The binder, an antibody Fv, covered a mixed surface on an NADPH-dependent FMN reductase-like domain-containing protein from ticks (Ixodoidea), where hydrophobic side chains lay beside a glutamate-bearing helix and loop. All structures and changes in binding were computed predictions, with nothing measured experimentally.

Target sequence: MVGNSASCSRLRSGITSLTDPEDEPNLLAVRKPLHFHGPDEVPPAWLSRLHDKVKGADGYLVLCPEYNRCIAPALSSAMDQFPPDSYRHKPCAIIAYSIGNGAGLAAAMQLRSFLGELGMVTVPFISLNAKVETLVAEDGSASDDGFSQRIAKLLAELEWYGVALRNQAAACGLPGE

Starting design: VH: QVQLQESGPGLVKPSETLSLTCTVSGFLSIFVLIHWVRQAPGKGLEWLGVILLEGGPAYNTPFTSRLTISVDTSKNQFSLKLSSVTAADTAVYYCARPNVAALGHWGQGTLVTVSS VL: EIVLTQSPDFQSVTPKEKVTITCRASQSVGKDLHWYQQKPDQSPKLLIKHANKLESGIPSRFSGSGSGTDFTLTINSLEAEDAATYYCQQSDDYPRTFGQGTKLEIK

The two are predicted to dock like this:
């Protein structure tokens, strides 16, 4: 899902879907977010590893199926494990999708507000994908040229903003510093 | 390799709820959809509904009041519940996975008989 | 809802003959029409996807054609093992729908 190129080697491509099977924790088993653990508490190792990935990323690619016209609960619950300081002032891009003709539009609109509250800067382009089973093969590879082109455009835009924001932070520090 | 296995009771009493599970192995991505299809003895194929992993289901119109399709993502298990069953619901029930929309992988199917 | 009507409902055929099965959709489905073979007591098996693309592992005597509303499955030089019921299915819209089926028997 994450692309790298020689022209953008400085942008860490640590963006993952929070529904990645290897990193898909059972969130019902987690009683409290990482930042609510006291100094004497040991959070689950998987939560700490996920936090490290989130903190270390230069930007985020958020993949969200639409569920009942809303952000998928599994996605929002996972992202809410970490405070805005983990995400703040980094760019993010949205891939929304649905099984029907809605293309995830309702979820995508809600995601802009949600990701903004977590401190992220959403890039202007949104990949909206109707009838998602027609766009991918069973192994997850893209099987539709339009889908592949939208992803490529989105990743190029995300990388441009990622480099821009990282360079600005290196030159001038973050806002409020 | 993708594999699908349906399981559930073979016999259900009228007016009760039919409950089935489809266990899917070989996940390779987050874009997993599972379709449910049934076939009454000697009859054709009837599409029941679909669910997208982490997304919401869609149902065939006649079943919207009785059918619930769900998923437990921690176990890669897809469930079907059909309430208020009658003899007309006796069928072989299949789960199937699309490959670019065509249903390329089917489970073996499980016969459910609705009888007193 | 998109209704698929197959023809014929039943056909008894001689080995090595050419067999043609048709599927007519109540509205255009583009090329989003697939063909399945089902033998007794078995799960359906995908033969042709997207109107004319042969699925891996399916013998080349099977072919498909058509777009829009009119589709054809052709079996050139029928084999005894091809005795089965054949279904068309559209994936253009939800709900997904199947044709009523065409049963082929060997004389």
């Amino acid at each position: 899902m994450v692309g790298n190129s020689a022209s953008c080697s400085r942008l860490r491509s640590g963006i993952t879907s929070l529904t990645d099977p290897e990193d898909e924790p059972n969130l019902l088993a987690v009683r409290k977010p990482l930042h609510f653990h006291g100094p004497d508490e040991v959070p689950p190792a998987w939560l700490s590893r996920l936090h490290d990935k989130v903190k270390g990323a230069d930007g985020y690619l958020v993949l969200c199926p639409e569920y009942n016209r809303c952000i998928a609960p599994a996605l929002s619950s996972a992202m809410d494990q970490f405070p805005p300081d983990s995400y703040r002032h980094k760019p993010c891009a949205i891939i929304a999708y649905s099984i029907g003709n809605g293309a995830g539009l309702a979820a995508a609109m809600q995601l802009r507000s949600f990701l903004g509250e977590l401190g992220m800067v959403t890039v202007p382009f949104i990949s909206l994908n109707a009838k998602v089973e027609t766009l991918v093969a069973e192994d997850g590879s893209a099987s539709d040229d339009g889908f592949s082109q939208r992803i490529a455009k989105l990743l190029a835009e995300l990388e441009w903003y990622g480099v821009a924001l990282r360079n600005q932070a290196a030159a001038c520090g973050l806002p409020g510093e | 390799q993708v594999q699908l296995q349906e399981s559930g009771p073979g016999l259900v009493k009228p007016s009760e709820t039919l409950s089935l599970t489809c266990t899917v192995s070989g996940f390779l991505s987050i874009f997993v959809l599972i379709h449910w299809v049934r076939q009454a003895p000697g009859k054709g194929l009837e599409w029941l509904g679909v669910i997208l992993l982490e997304g919401g289901p869609a149902y065939n119109t006649p079943f919207t009041s009785r059918l619930t399709i769900s998923v437990d993502t921690s176990k890669n298990q897809f469930s079907l519940k059909l309430s208020s069953v009658t003899a007309a619901d006796t069928a072989v029930y299949y789960c199937a996975r699309p490959n670019v929309a065509a249903l390329g992988h089917w489970g073996q199917g499980t016969l459910v008989t609705v009888s007193s | 809802e998109i209704v698929l009507t197959q023809s014929p409902d039943f056909q008894s055929v001689t080995p090595k003959e050419k067999v043609t099965i048709t599927c007519r959709a109540s509205q255009s489905v583009g090329k989003d029409l697939h063909w399945y073979q089902q033998k007794p007591d078995q799960s359906p098996k995908l033969l042709i996807k997207h109107a004319n693309k042969l699925e891996s592992g399916i013998p080349s005597r099977f072919s498909g054609s058509g777009s829009g509303t009119d589709f054809t499955l052709t079996i050139n030089s029928l084999e005894a093992e091809d005795a089965a019921t054949y279904y068309c299915q559209q994936s253009d819209d939800y709900p997904r729908t199947f044709g009523q089926g065409t049963k082929l028997e060997i004389k």

Numbering is sequential along each chain; binder residues are marked VH or VL, and unmarked residues belong to the target. Initially, VH F31, VH L33 and VH L52 covered the patch around Y97, I99 and V132. VH H35, VL Y94 and VL R96 made polar contacts with E133, while CDR-H3 ran alongside the segment from E133 to E138. Each mutant was made from, and compared with, the incumbent, the best design so far.

VH G56->K/VL Y94->R sharply decreased predicted affinity. VH G56 had grazed E66, Y67 and I99, while VL Y94 had rested against I99 and hydrogen-bonded to E133. The mutant could not be placed reliably, so crowding by lysine and loss of the tyrosine contacts remained only possible explanations.

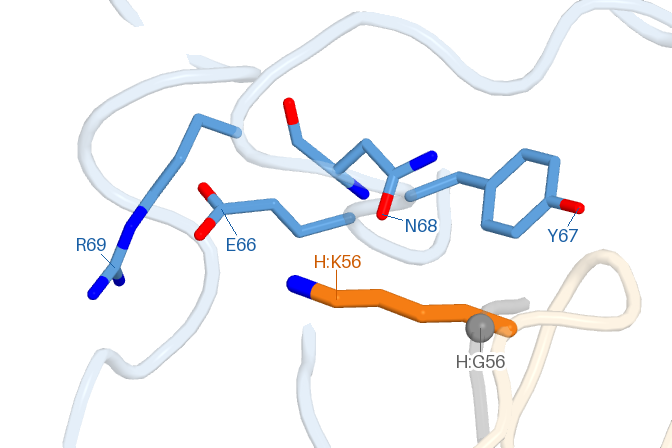
VH G56->K overlaid on the earlier pose near E66, Y67, N68 and R69, with the old side chain gray, the new one orange and target residues blue. Here and below, any dashes link polar atoms that lie close in one sampled model; the text goes by what most predictions agree on, which may be fewer bonds.

VH E54->I/VH A101->H was expected to hurt binding severely. VH E54 had touched A74 and sat near the like-charged E24; VH A101 had fitted against E133 and T134, sharing a backbone hydrogen bond with E133. No dependable complex emerged to show why removing a possible repulsion failed to pay off.

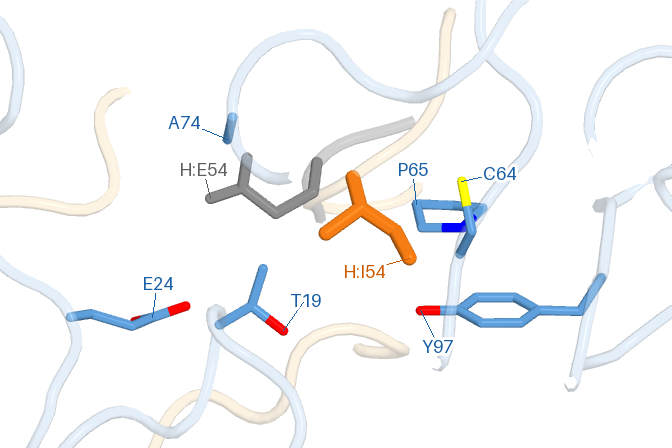
VH E54->I overlaid on the earlier pose near T19, E24, P65 and A74.

With VH A58->I/VH A101->H, predicted affinity fell steeply. VH A58 had only brushed I99, and the new binding geometry was again uncertain. The shared histidine suggested that VH position 101 had little room beside E133 and T134, although it was never tested alone.

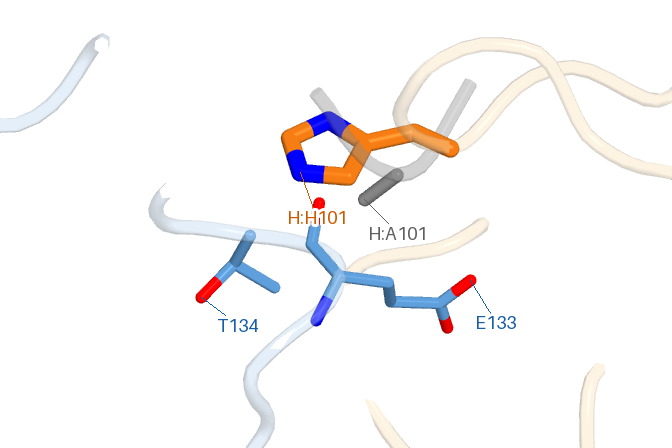
VH A101->H beside E133 and T134.

VH L33->F/VH G56->D greatly increased predicted affinity and became the incumbent. VH F33 kept leucine's contacts with I99 and E133 and added V132 and V136, although VH L52 lost V132. VH D56 lay against Y67 and hydrogen-bonded to the N68 backbone, where glycine had offered little. Fuller hydrophobic coverage, the new polar anchor or both could have accounted for the gain.

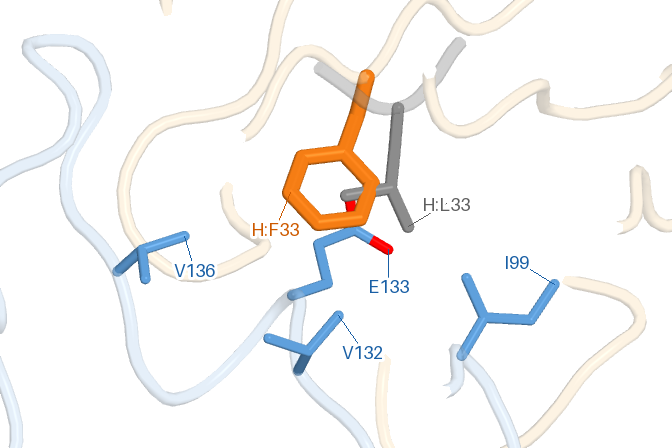
VH L33->F among I99, V132, E133 and V136.

VH N99->Y/VL D92->E produced a large decrease in predicted affinity. Tyrosine still touched E138 but lacked asparagine's hydrogen bond to its backbone, and VH V100 lost A137. VL E92 preserved the backbone bond to K131, so the visible damage centred on CDR-H3, though either substitution could have contributed.

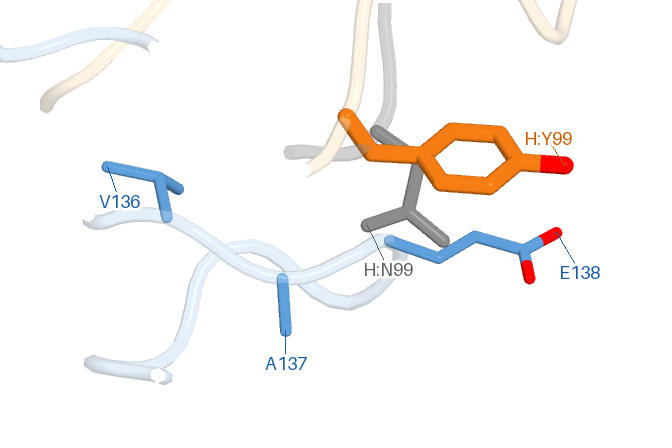
VH N99->Y near V136, A137 and E138.

VH L52->A/VH N99->D lowered predicted affinity. Alanine gave up Y97 and scarcely reached I99. Aspartate kept the bond to the E138 backbone but brought like charges together. VH F31 also lost V132, and VH V100 its backbone bond to V136, losses that apparently outweighed gains including a salt bridge from VL D93 to K131.

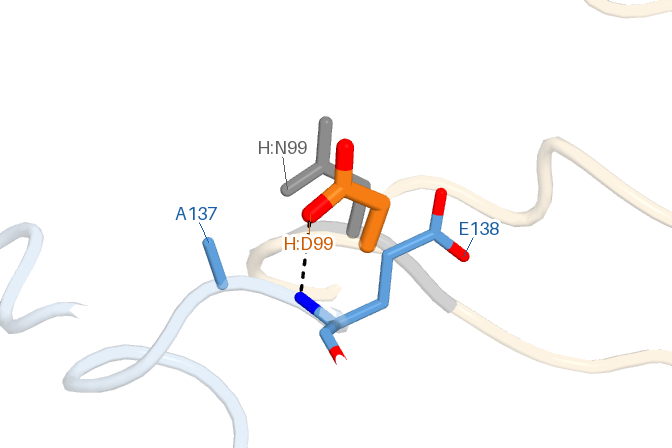
VH N99->D beside A137 and E138.

For VH V50->F/VH R97->H, the prediction was weaker binding. Phenylalanine reached I99 and E133, where valine had only skimmed I99, but VH F33 lost I99, suggesting competition between the rings. Histidine touched E138 without reproducing arginine's hydrogen bond to its backbone.

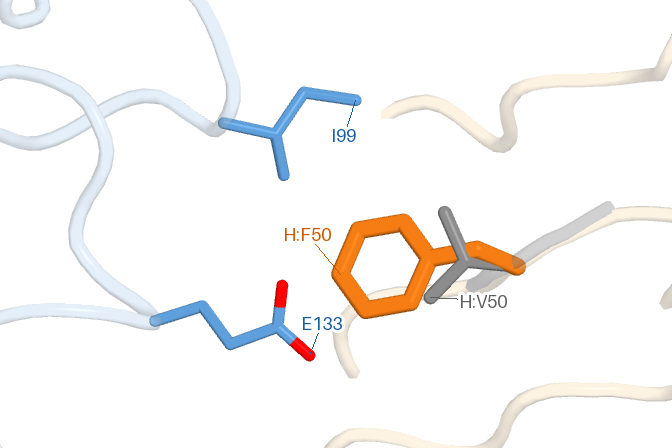
VH V50->F beside I99 and E133.

VH N99->Y/VL R96->K was expected to hurt. Tyrosine lost the bond to the E138 backbone, and lysine, despite retaining positive charge, lost the E133 salt bridge, perhaps through shorter reach. VH R97 exchanged its bond to the E138 backbone for a salt bridge with that residue, and VH V100 lost its backbone bond to V136.

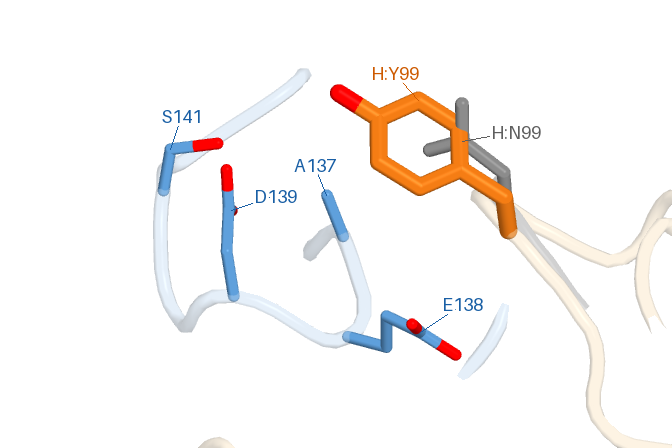
VH N99->Y near A137, E138, D139 and S141.

After VH F33->Y/VH L52->T, predicted affinity dropped sharply. The original pair had covered Y97, I99, V132, E133 and V136. Both replacements introduced hydroxyl groups, which are costly to bury without hydrogen-bond partners, but the modelled complex was too uncertain to confirm this explanation.

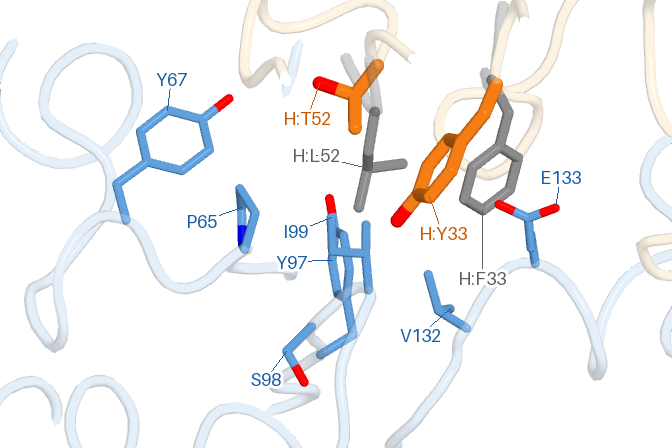
VH F33->Y/VH L52->T with Y97, I99, V132 and E133.

VH F31->Y/VH F33->I decreased predicted affinity. VH Y31 retained contacts with Y97, V132 and V136, whereas VH I33 kept only E133, giving up I99, V132 and V136. Although VH L52 regained V132, the pattern suggested that a branched aliphatic side chain filled VH position 33 less well than phenylalanine.

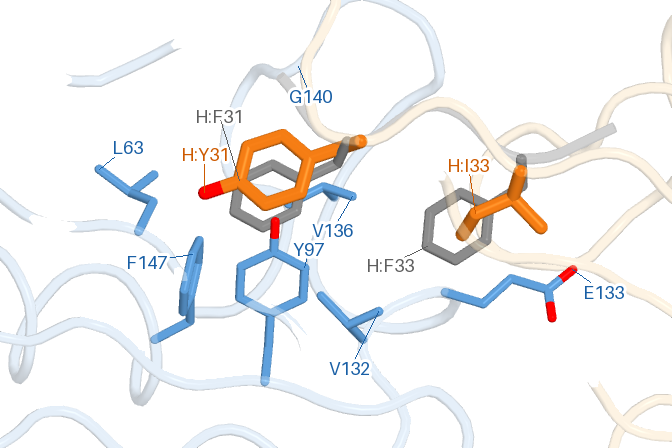
VH F31->Y/VH F33->I with Y97, V132, E133 and V136.

VH E54->W/VH N99->D was expected to help, and both substitutions entered the incumbent. Glutamate had touched G14 and A74; tryptophan kept A74 and spread onto T19 and P21, which VH I30 now also reached. VH D99 retained the bond to the E138 backbone despite the like charge, while VH R97 lost its own. The broader nonpolar contact plausibly drove the gain, but the substitutions were not separated.

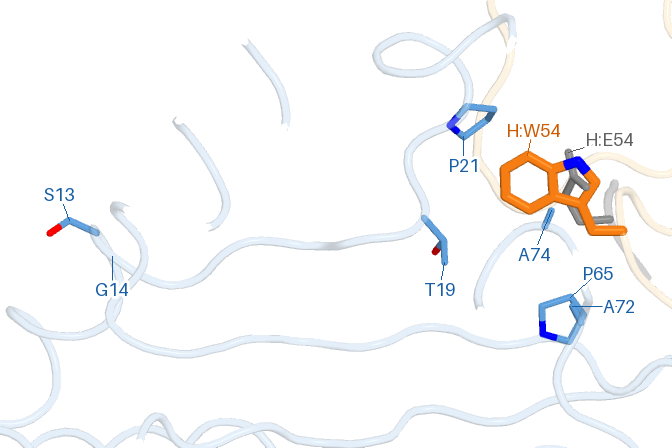
VH E54->W near G14, T19, P21 and A74.

VH G55->M/VH P98->R reduced predicted affinity. Methionine replaced glycine's glancing contacts with packing against P65, Y97, S98 and I99. Arginine kept proline's E133 contact and added hydrogen bonds to the E133 and V136 backbones. Losses elsewhere included VH F33 against V136 and VH I30 against T19, but the contacts did not clearly explain the decrease.

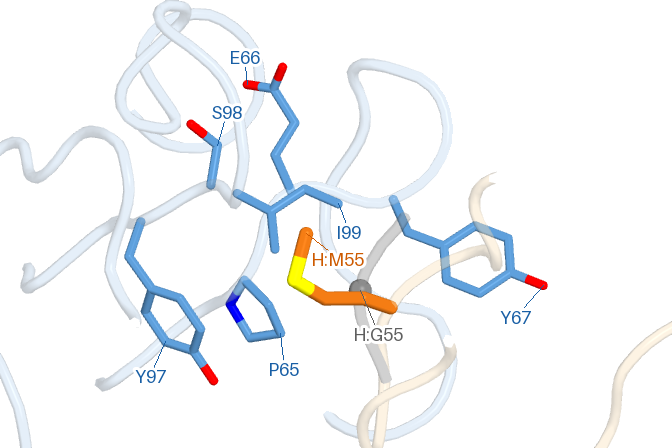
VH G55->M among P65, Y97, S98 and I99.

VH L52->M/VH G104->R left predicted affinity essentially unchanged, and the incumbent stayed. Methionine kept Y97 and I99 while trading P65 for S98 and V132. Arginine formed a salt bridge with E138 where glycine had made no lasting contact, and VH V2 lost E138. The effects may have been small or may have cancelled.

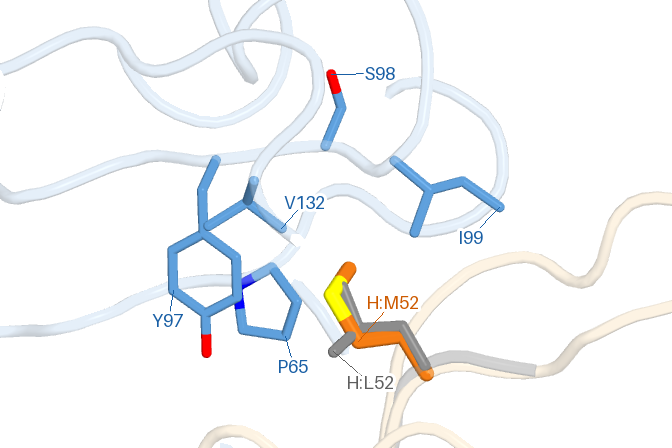
VH L52->M with P65, Y97, S98, I99 and V132.

VH L52->M/VH V100->L brought a decrease in predicted affinity. Methionine kept leucine's contacts and added S98 and V132. VH L100 still touched A137 and S143 but lost T134 and the backbone bond to V136, and VH F33 also lost V136. Since methionine had appeared in a neutral mutant, the bulkier residue at VH position 100 seemed the likelier cause.

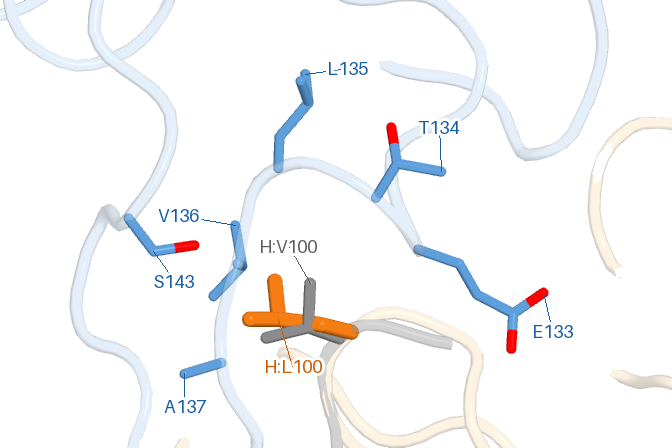
VH V100->L near T134, V136, A137 and S143.

The best design overall carried VH L33->F/VH E54->W/VH G56->D/VH N99->D. Its predicted affinity was far higher than that of the starting design, and its interface was modelled with moderate confidence.

Final design: VH: QVQLQESGPGLVKPSETLSLTCTVSGFLSIFVFIHWVRQAPGKGLEWLGVILLWGDPAYNTPFTSRLTISVDTSKNQFSLKLSSVTAADTAVYYCARPDVAALGHWGQGTLVTVSS VL: EIVLTQSPDFQSVTPKEKVTITCRASQSVGKDLHWYQQKPDQSPKLLIKHANKLESGIPSRFSGSGSGTDFTLTINSLEAEDAATYYCQQSDDYPRTFGQGTKLEIK

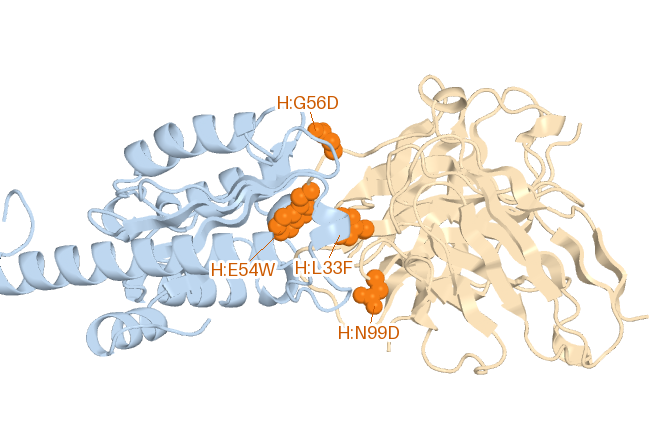
The final complex, with the target pale blue, the binder pale orange and side chains that differ from the start as orange spheres.

Taken together, the predictions favored hydrophobic coverage of Y97, I99, V132 and V136 by phenylalanines at VH positions 31 and 33 and a leucine-sized side chain at VH position 52. At the edges, they favored a large aromatic at VH position 54, against T19, P21 and A74, and aspartate at VH position 56, bonded to the N68 backbone. The preferred designs kept VH H35, VL Y94 and VL R96 around E133, and held CDR-H3 against the target backbone with asparagine or aspartate at VH position 99, followed by the compact VH V100 and VH A101. Because substitutions came in pairs, individual preferences remained inferences. Within that limit, the predictions argued against enlarging VH positions 99 to 101, shrinking VH L52, replacing VH F33 or disturbing the VL partners of E133, even when new contacts appeared elsewhere.